# Editing a minibinder against an SCP2 domain-containing protein

The target is an SCP2 domain-containing protein from unclassified Theionarchaea.

Target sequence: MTAEDVYKFLQMIVQQGNKKEDALKIMEEWVGPYHGKVLQVETDGKFYYVIITKKGAKAKEGEYPSPDIIFRAPSDLLMQIFTGRADPIEAIKKWEMVVVGNGHEMVPMNQMIMAIMMGL

Starting binder sequence: SIKLKLKTAEEQFEFLALFLAKSYEIIELGKVEPDDEKKLAKYGVTMKQFLKFAKKQMKMVKSL

All structures and binding outcomes here are computational predictions, and none comes from an experiment.

What happens to affinity when Q12S, A17L and L20F enter the binder's first helix? Predicted affinity falls sharply, so the starting design remains the incumbent. Originally, binder Q12 rests against target V107, N110 and M114, A17 meets target P88, and L20 grazes target I81 through G84 and M117. The mutant has no reliable modelled placement, and the three edits' effects cannot be separated.

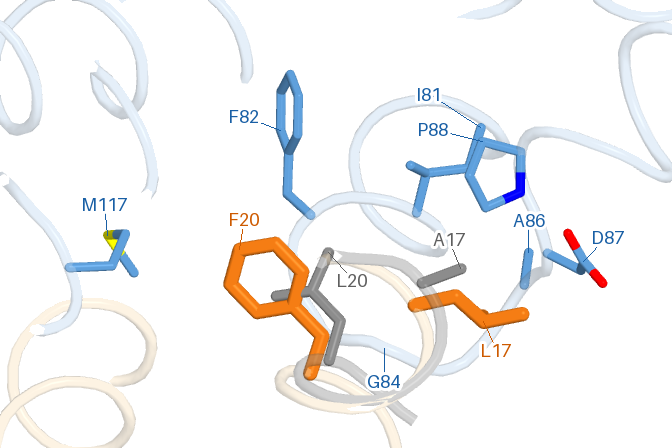
L20F and A17L near target I81, F82, P88 and M117, with old side chains gray, new ones orange and target residues blue. The close-ups each come from a single predicted structure, whose polar contacts are dashed; the description keeps to bonds found in a majority of the models.

Does L16I, in the same helix, make a better, worse or equivalent binder? A better one, by prediction, and it becomes the incumbent. Leucine contacts target N110, I113 and M114, while isoleucine trades I113 for M118. Branching closer to the backbone may suit this methionine-rich surface. Elsewhere, binder Q12 gains a hydrogen bond to target N110, F13 reaches target M106 and L20 reaches target M118, while L4 leaves target L120.

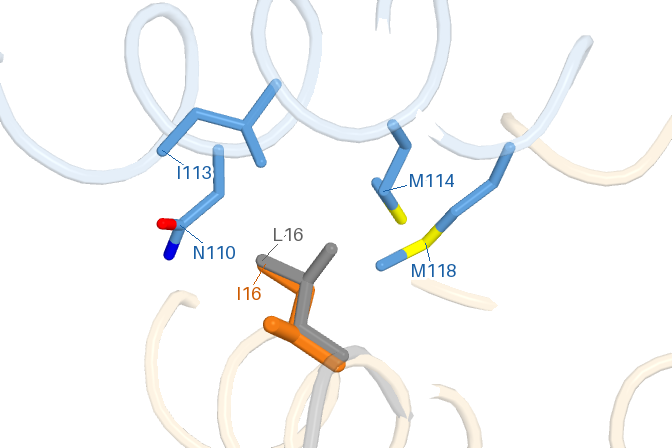
L16I beside target N110, I113, M114 and M118.

Compared with the incumbent, does I16Q improve binding? No, predicted binding declines steeply, and no convincing complex emerges. Glutamine puts a polar amide where isoleucine lies against target N110, M114 and M118, which suggests that this spot needs a hydrophobic side chain.

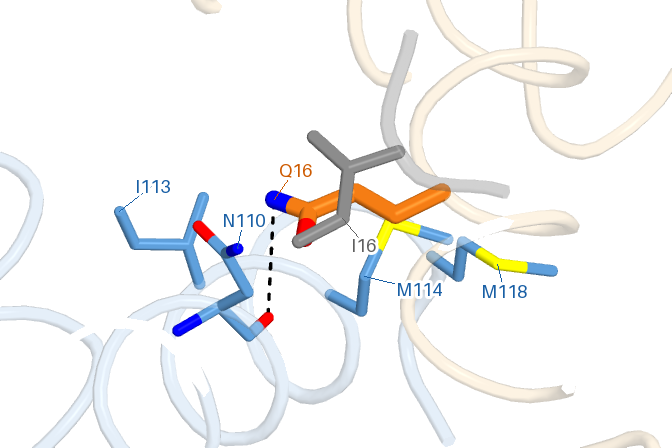
I16Q beside target N110, I113, M114 and M118.

How does affinity respond to Q12E with Q57K? Computed affinity drops heavily, leaving the binder's placement uncertain. Binder Q12 had packed against and hydrogen-bonded to target N110, while Q57, in the third helix, had touched target M117. Either new charge could be costly to bury.

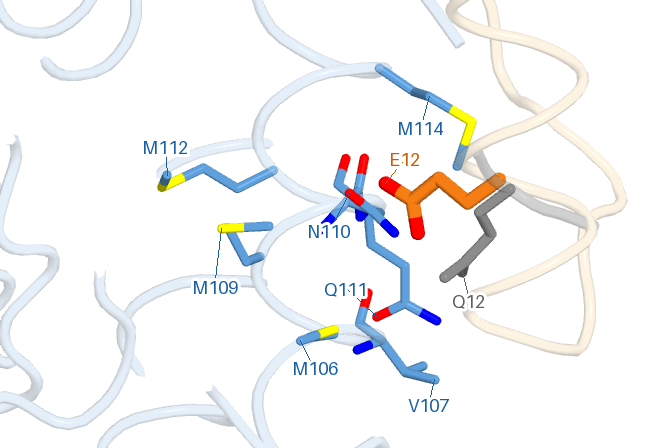
Q12E, laid onto the incumbent's pose, near target V107, N110 and M114.

Is a mutant with T8E, Y24F and V45P better, worse or equivalent? Far worse in the prediction, with no dependable bound arrangement. In the incumbent's loops, T8 skims target V107 and V45 contacts target L120, while Y24 in the first helix lies on target G84 and R85. The added charge, the missing hydroxyl or proline's backbone constraint could each be responsible.

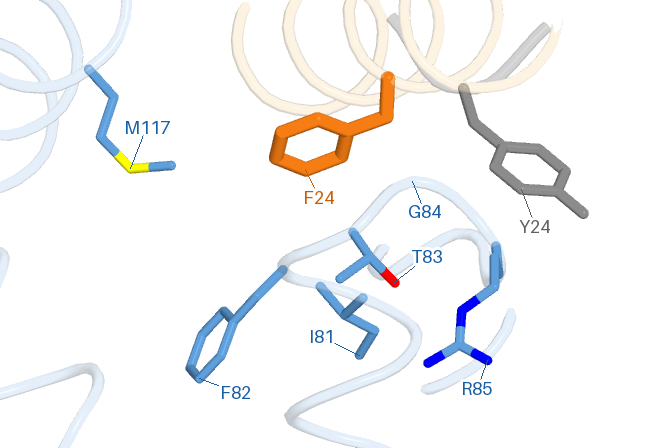
Y24F, laid onto the incumbent's pose, near target G84 and R85.

Do Q12A and L20I together improve on the incumbent? No, modelled binding is much weaker, and the complex is poorly defined. Alanine removes most of the side chain that meets target V107, N110 and M114, while isoleucine reshapes the one touching target M118. Either could matter.

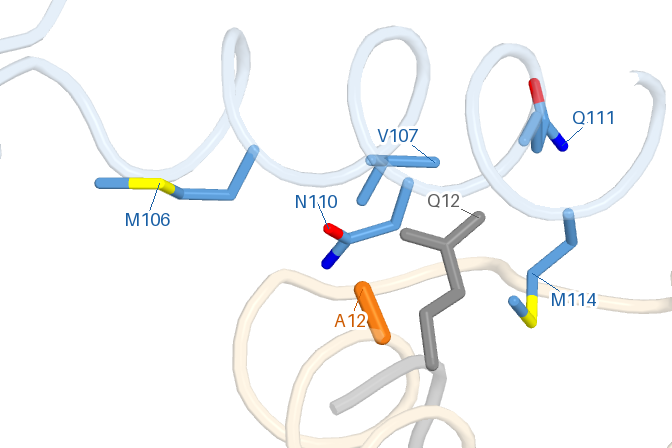
Q12A near target V107, N110 and M114.

What happens to affinity with Q12A alone? Predicted affinity falls sharply, again without a trustworthy placement, so this edit is damaging even with binder L20 intact. A methyl group is probably too short to cover target V107, N110 and M114.

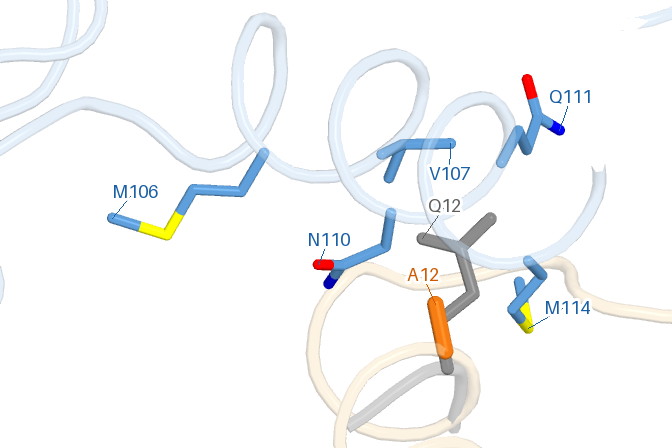
Q12A among target M106, V107, N110, Q111 and M114.

Do A21R, V45M and Q57Y give a better, worse or equivalent binder? A far better one, as computed, and all three carry forward. Binder A21 had only brushed target G84, whereas arginine forms a salt bridge with target D87. Binder loop position 45 shifts from target L120 to M118. Tyrosine at binder position 57 keeps the contact with target M117, adds L120 and hydrogen-bonds to the target's F82 backbone.

Elsewhere, binder A9 meets target M106, and its backbone replaces Q12 as the hydrogen-bond partner of target N110. Binder F13 moves from target M106 to P88, and I2 leaves target L120. The longer side chains plausibly reach more surface, but none can take sole credit.

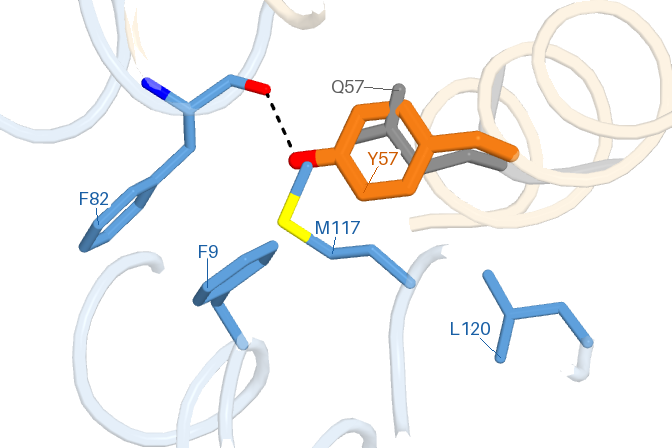
Q57Y with target F9, F82, M117 and L120.

Does K56I, in the third helix, improve binding? No, predicted binding is on a par, and the incumbent stays. Both side chains lean on target L120, but only lysine hydrogen-bonds to its backbone. That bond appears dispensable, or hydrophobic contact makes up for it.

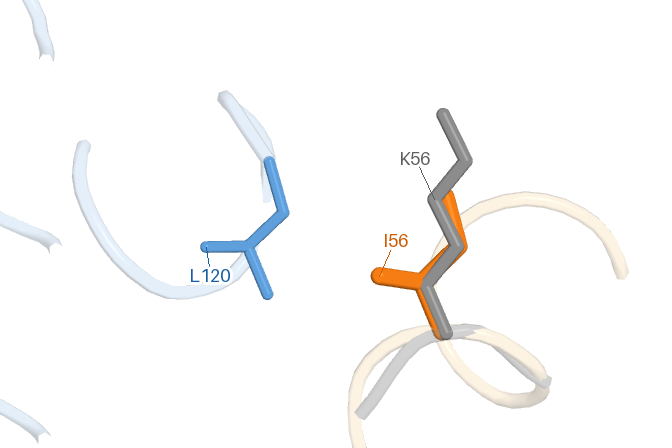
K56I beside target L120.

Where does affinity go with K3P, Q12L and V61L? It holds steady in the prediction, so none is kept. Binder loop position 3 has no lasting target contact either way, and position 61 retains target F9 and T83. Binder L12 covers target V107, N110 and M114 as glutamine did, and adds Q111. In this background, position 12 seems to need reach more than an amide.

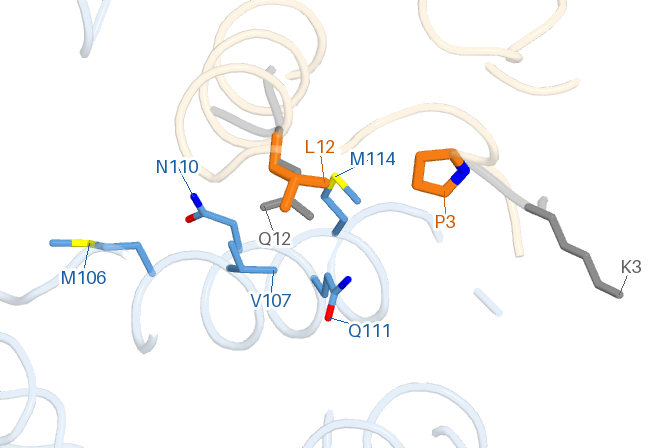
Q12L and K3P, shown with target V107, N110, Q111 and M114.

Are F13W and F15W, both in the first helix, better, worse or equivalent as a pair? Equivalent, as modelled, and the incumbent stands. Binder W13 keeps target P88 and I89 and swaps I92 for F71, while W15 adds target M117 to M114 and M118. Binder Q12 gains a hydrogen bond to the target's V107 backbone, but A9 loses its contacts and R21 its salt bridge. Gains and losses may cancel.

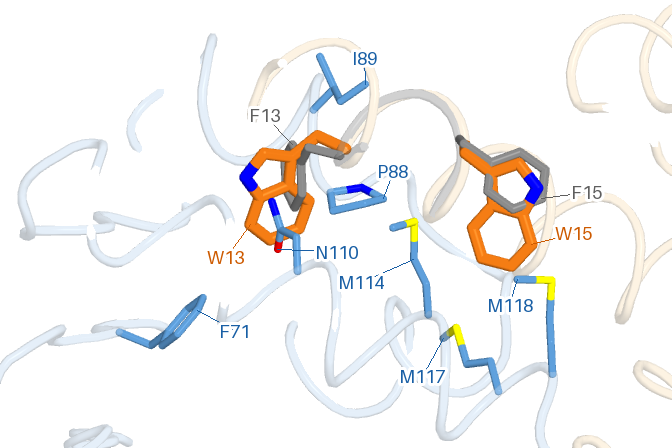
F13W and F15W with target F71, P88, I89, M114, M117 and M118.

Does the mutant with L6A and F53L bind better than the incumbent? Yes, predicted binding improves, and both edits are kept. Binder loop position 6 only skims target M114 before and after. In the third helix, L53 retains target M118 and adds L120. Binder L4 also gains target M114, although A9, Q12 and Y57 lose target M106, V107 and M117, respectively. Smaller side chains may let the binder settle differently around the end of the target chain.

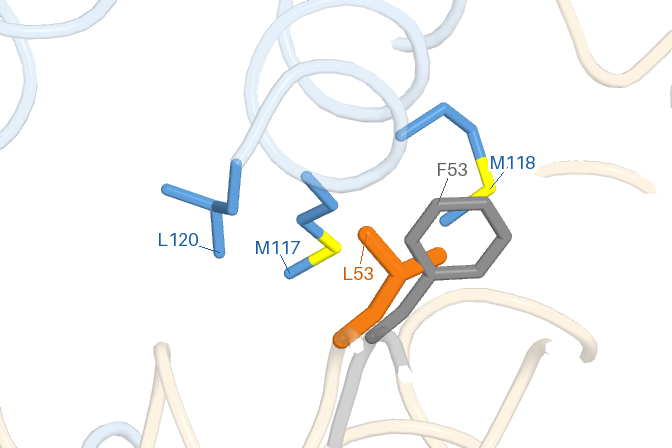
F53L beside target M117, M118 and L120.

What do E14D, Y24R and M45Y do to affinity? Predicted affinity falls. The shorter binder D14 nearly loses target I89, while Y45 keeps target M118. Binder R24 adds target T83 to G84 and R85, but brings its positive charge close to that of R85. Binder F13 and F19 also lose target P88 and M118, respectively, and R21's salt bridge breaks. Repulsion and thinner packing are plausible causes.

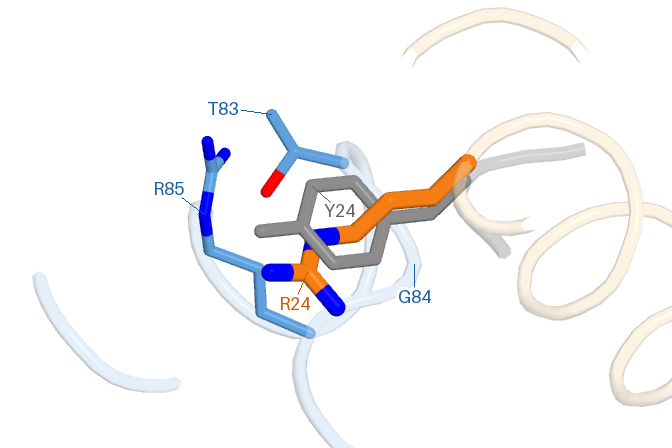
Y24R beside target T83, G84 and R85.

Do F13Y, A17E and F19Q leave the binder better, worse or equivalent? Far worse, by prediction. Binder Y13 keeps target I89 but loses P88 and I92, and Q19 keeps target M117 but loses M118. Where binder A17 fitted against target P88 and I89, glutamate presses on the negatively charged target D87. Added polarity and charge repulsion probably both hurt this hydrophobic face of the first helix.

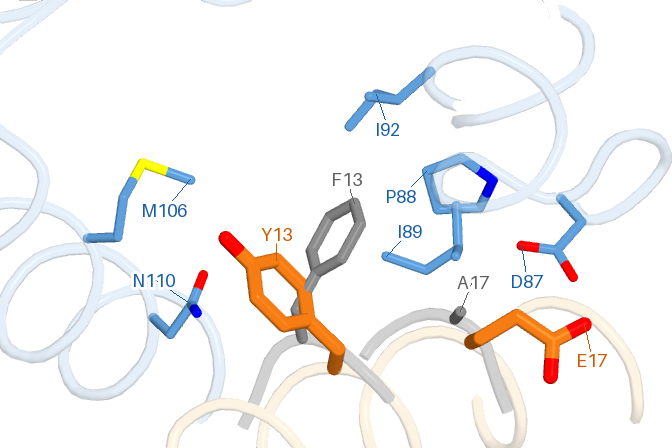
F13Y and A17E near target D87, P88, I89 and I92.

Does R21K improve on the incumbent? No, computed binding is about the same, and arginine stays. Lysine loses the salt bridge to target D87 and merely grazes target G84, suggesting that the bridge contributes little here.

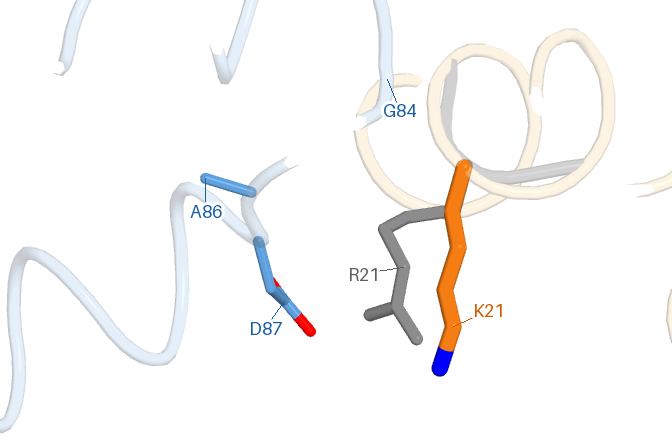
R21K near target G84, A86 and D87.

What happens to affinity with F13W and A17V? Predicted affinity falls. Binder W13 loses target I92, and V17 keeps target P88 but loses I89. Binder A9's hydrogen bond also disappears, as do the contacts of E14 with target I89 and I16 with target M117. Since F13W is tolerated alongside F15W, valine may be wedging the helix away, though no mutant tests it alone.

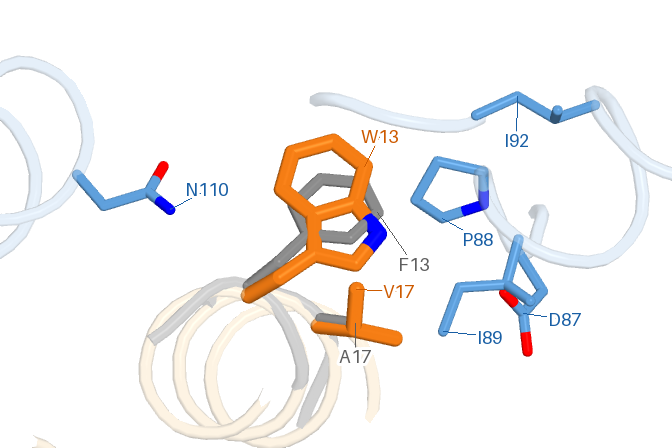
F13W and A17V near target P88, I89, I92 and N110.

The top-ranked design carries L6A, L16I, A21R, V45M, F53L and Q57Y, and is predicted to bind far better than the start.

Final binder sequence: SIKLKAKTAEEQFEFIALFLRKSYEIIELGKVEPDDEKKLAKYGMTMKQFLKLAKKYMKMVKSL

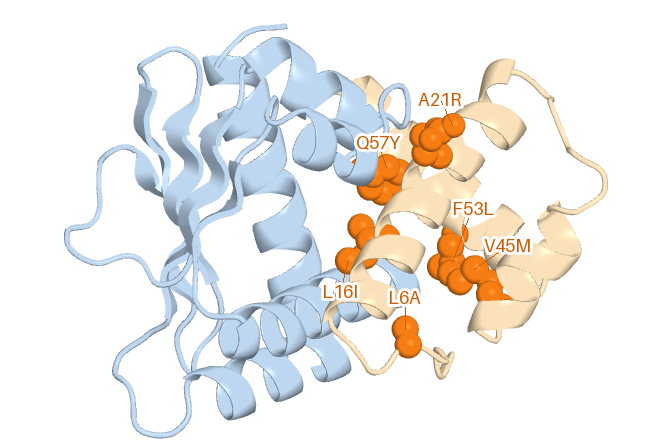
The final complex, with the target pale blue, the binder pale orange and side chains that differ from the start as orange spheres.

The predictions favor a largely hydrophobic first helix against target M114, M117 and M118 and the patch at P88 and I89. The clearest binder preferences are isoleucine at 16 and a side chain with reach at 12, either glutamine or leucine. Combined edits suggest keeping phenylalanine at 13 and 19, an aromatic at 15, a small alanine at 17 and tyrosine at 24.

Beyond that helix, the favored binder places M45, L53 and Y57 around target M118, L120 and the F82 backbone, though each arrives with other edits. The salt bridge from binder R21 and the hydrogen bond from K56 look optional. The predictions argue against alanine at binder position 12 and glutamine at 16 and, more tentatively, against bulk at 17 and like charges beside target R85 or D87.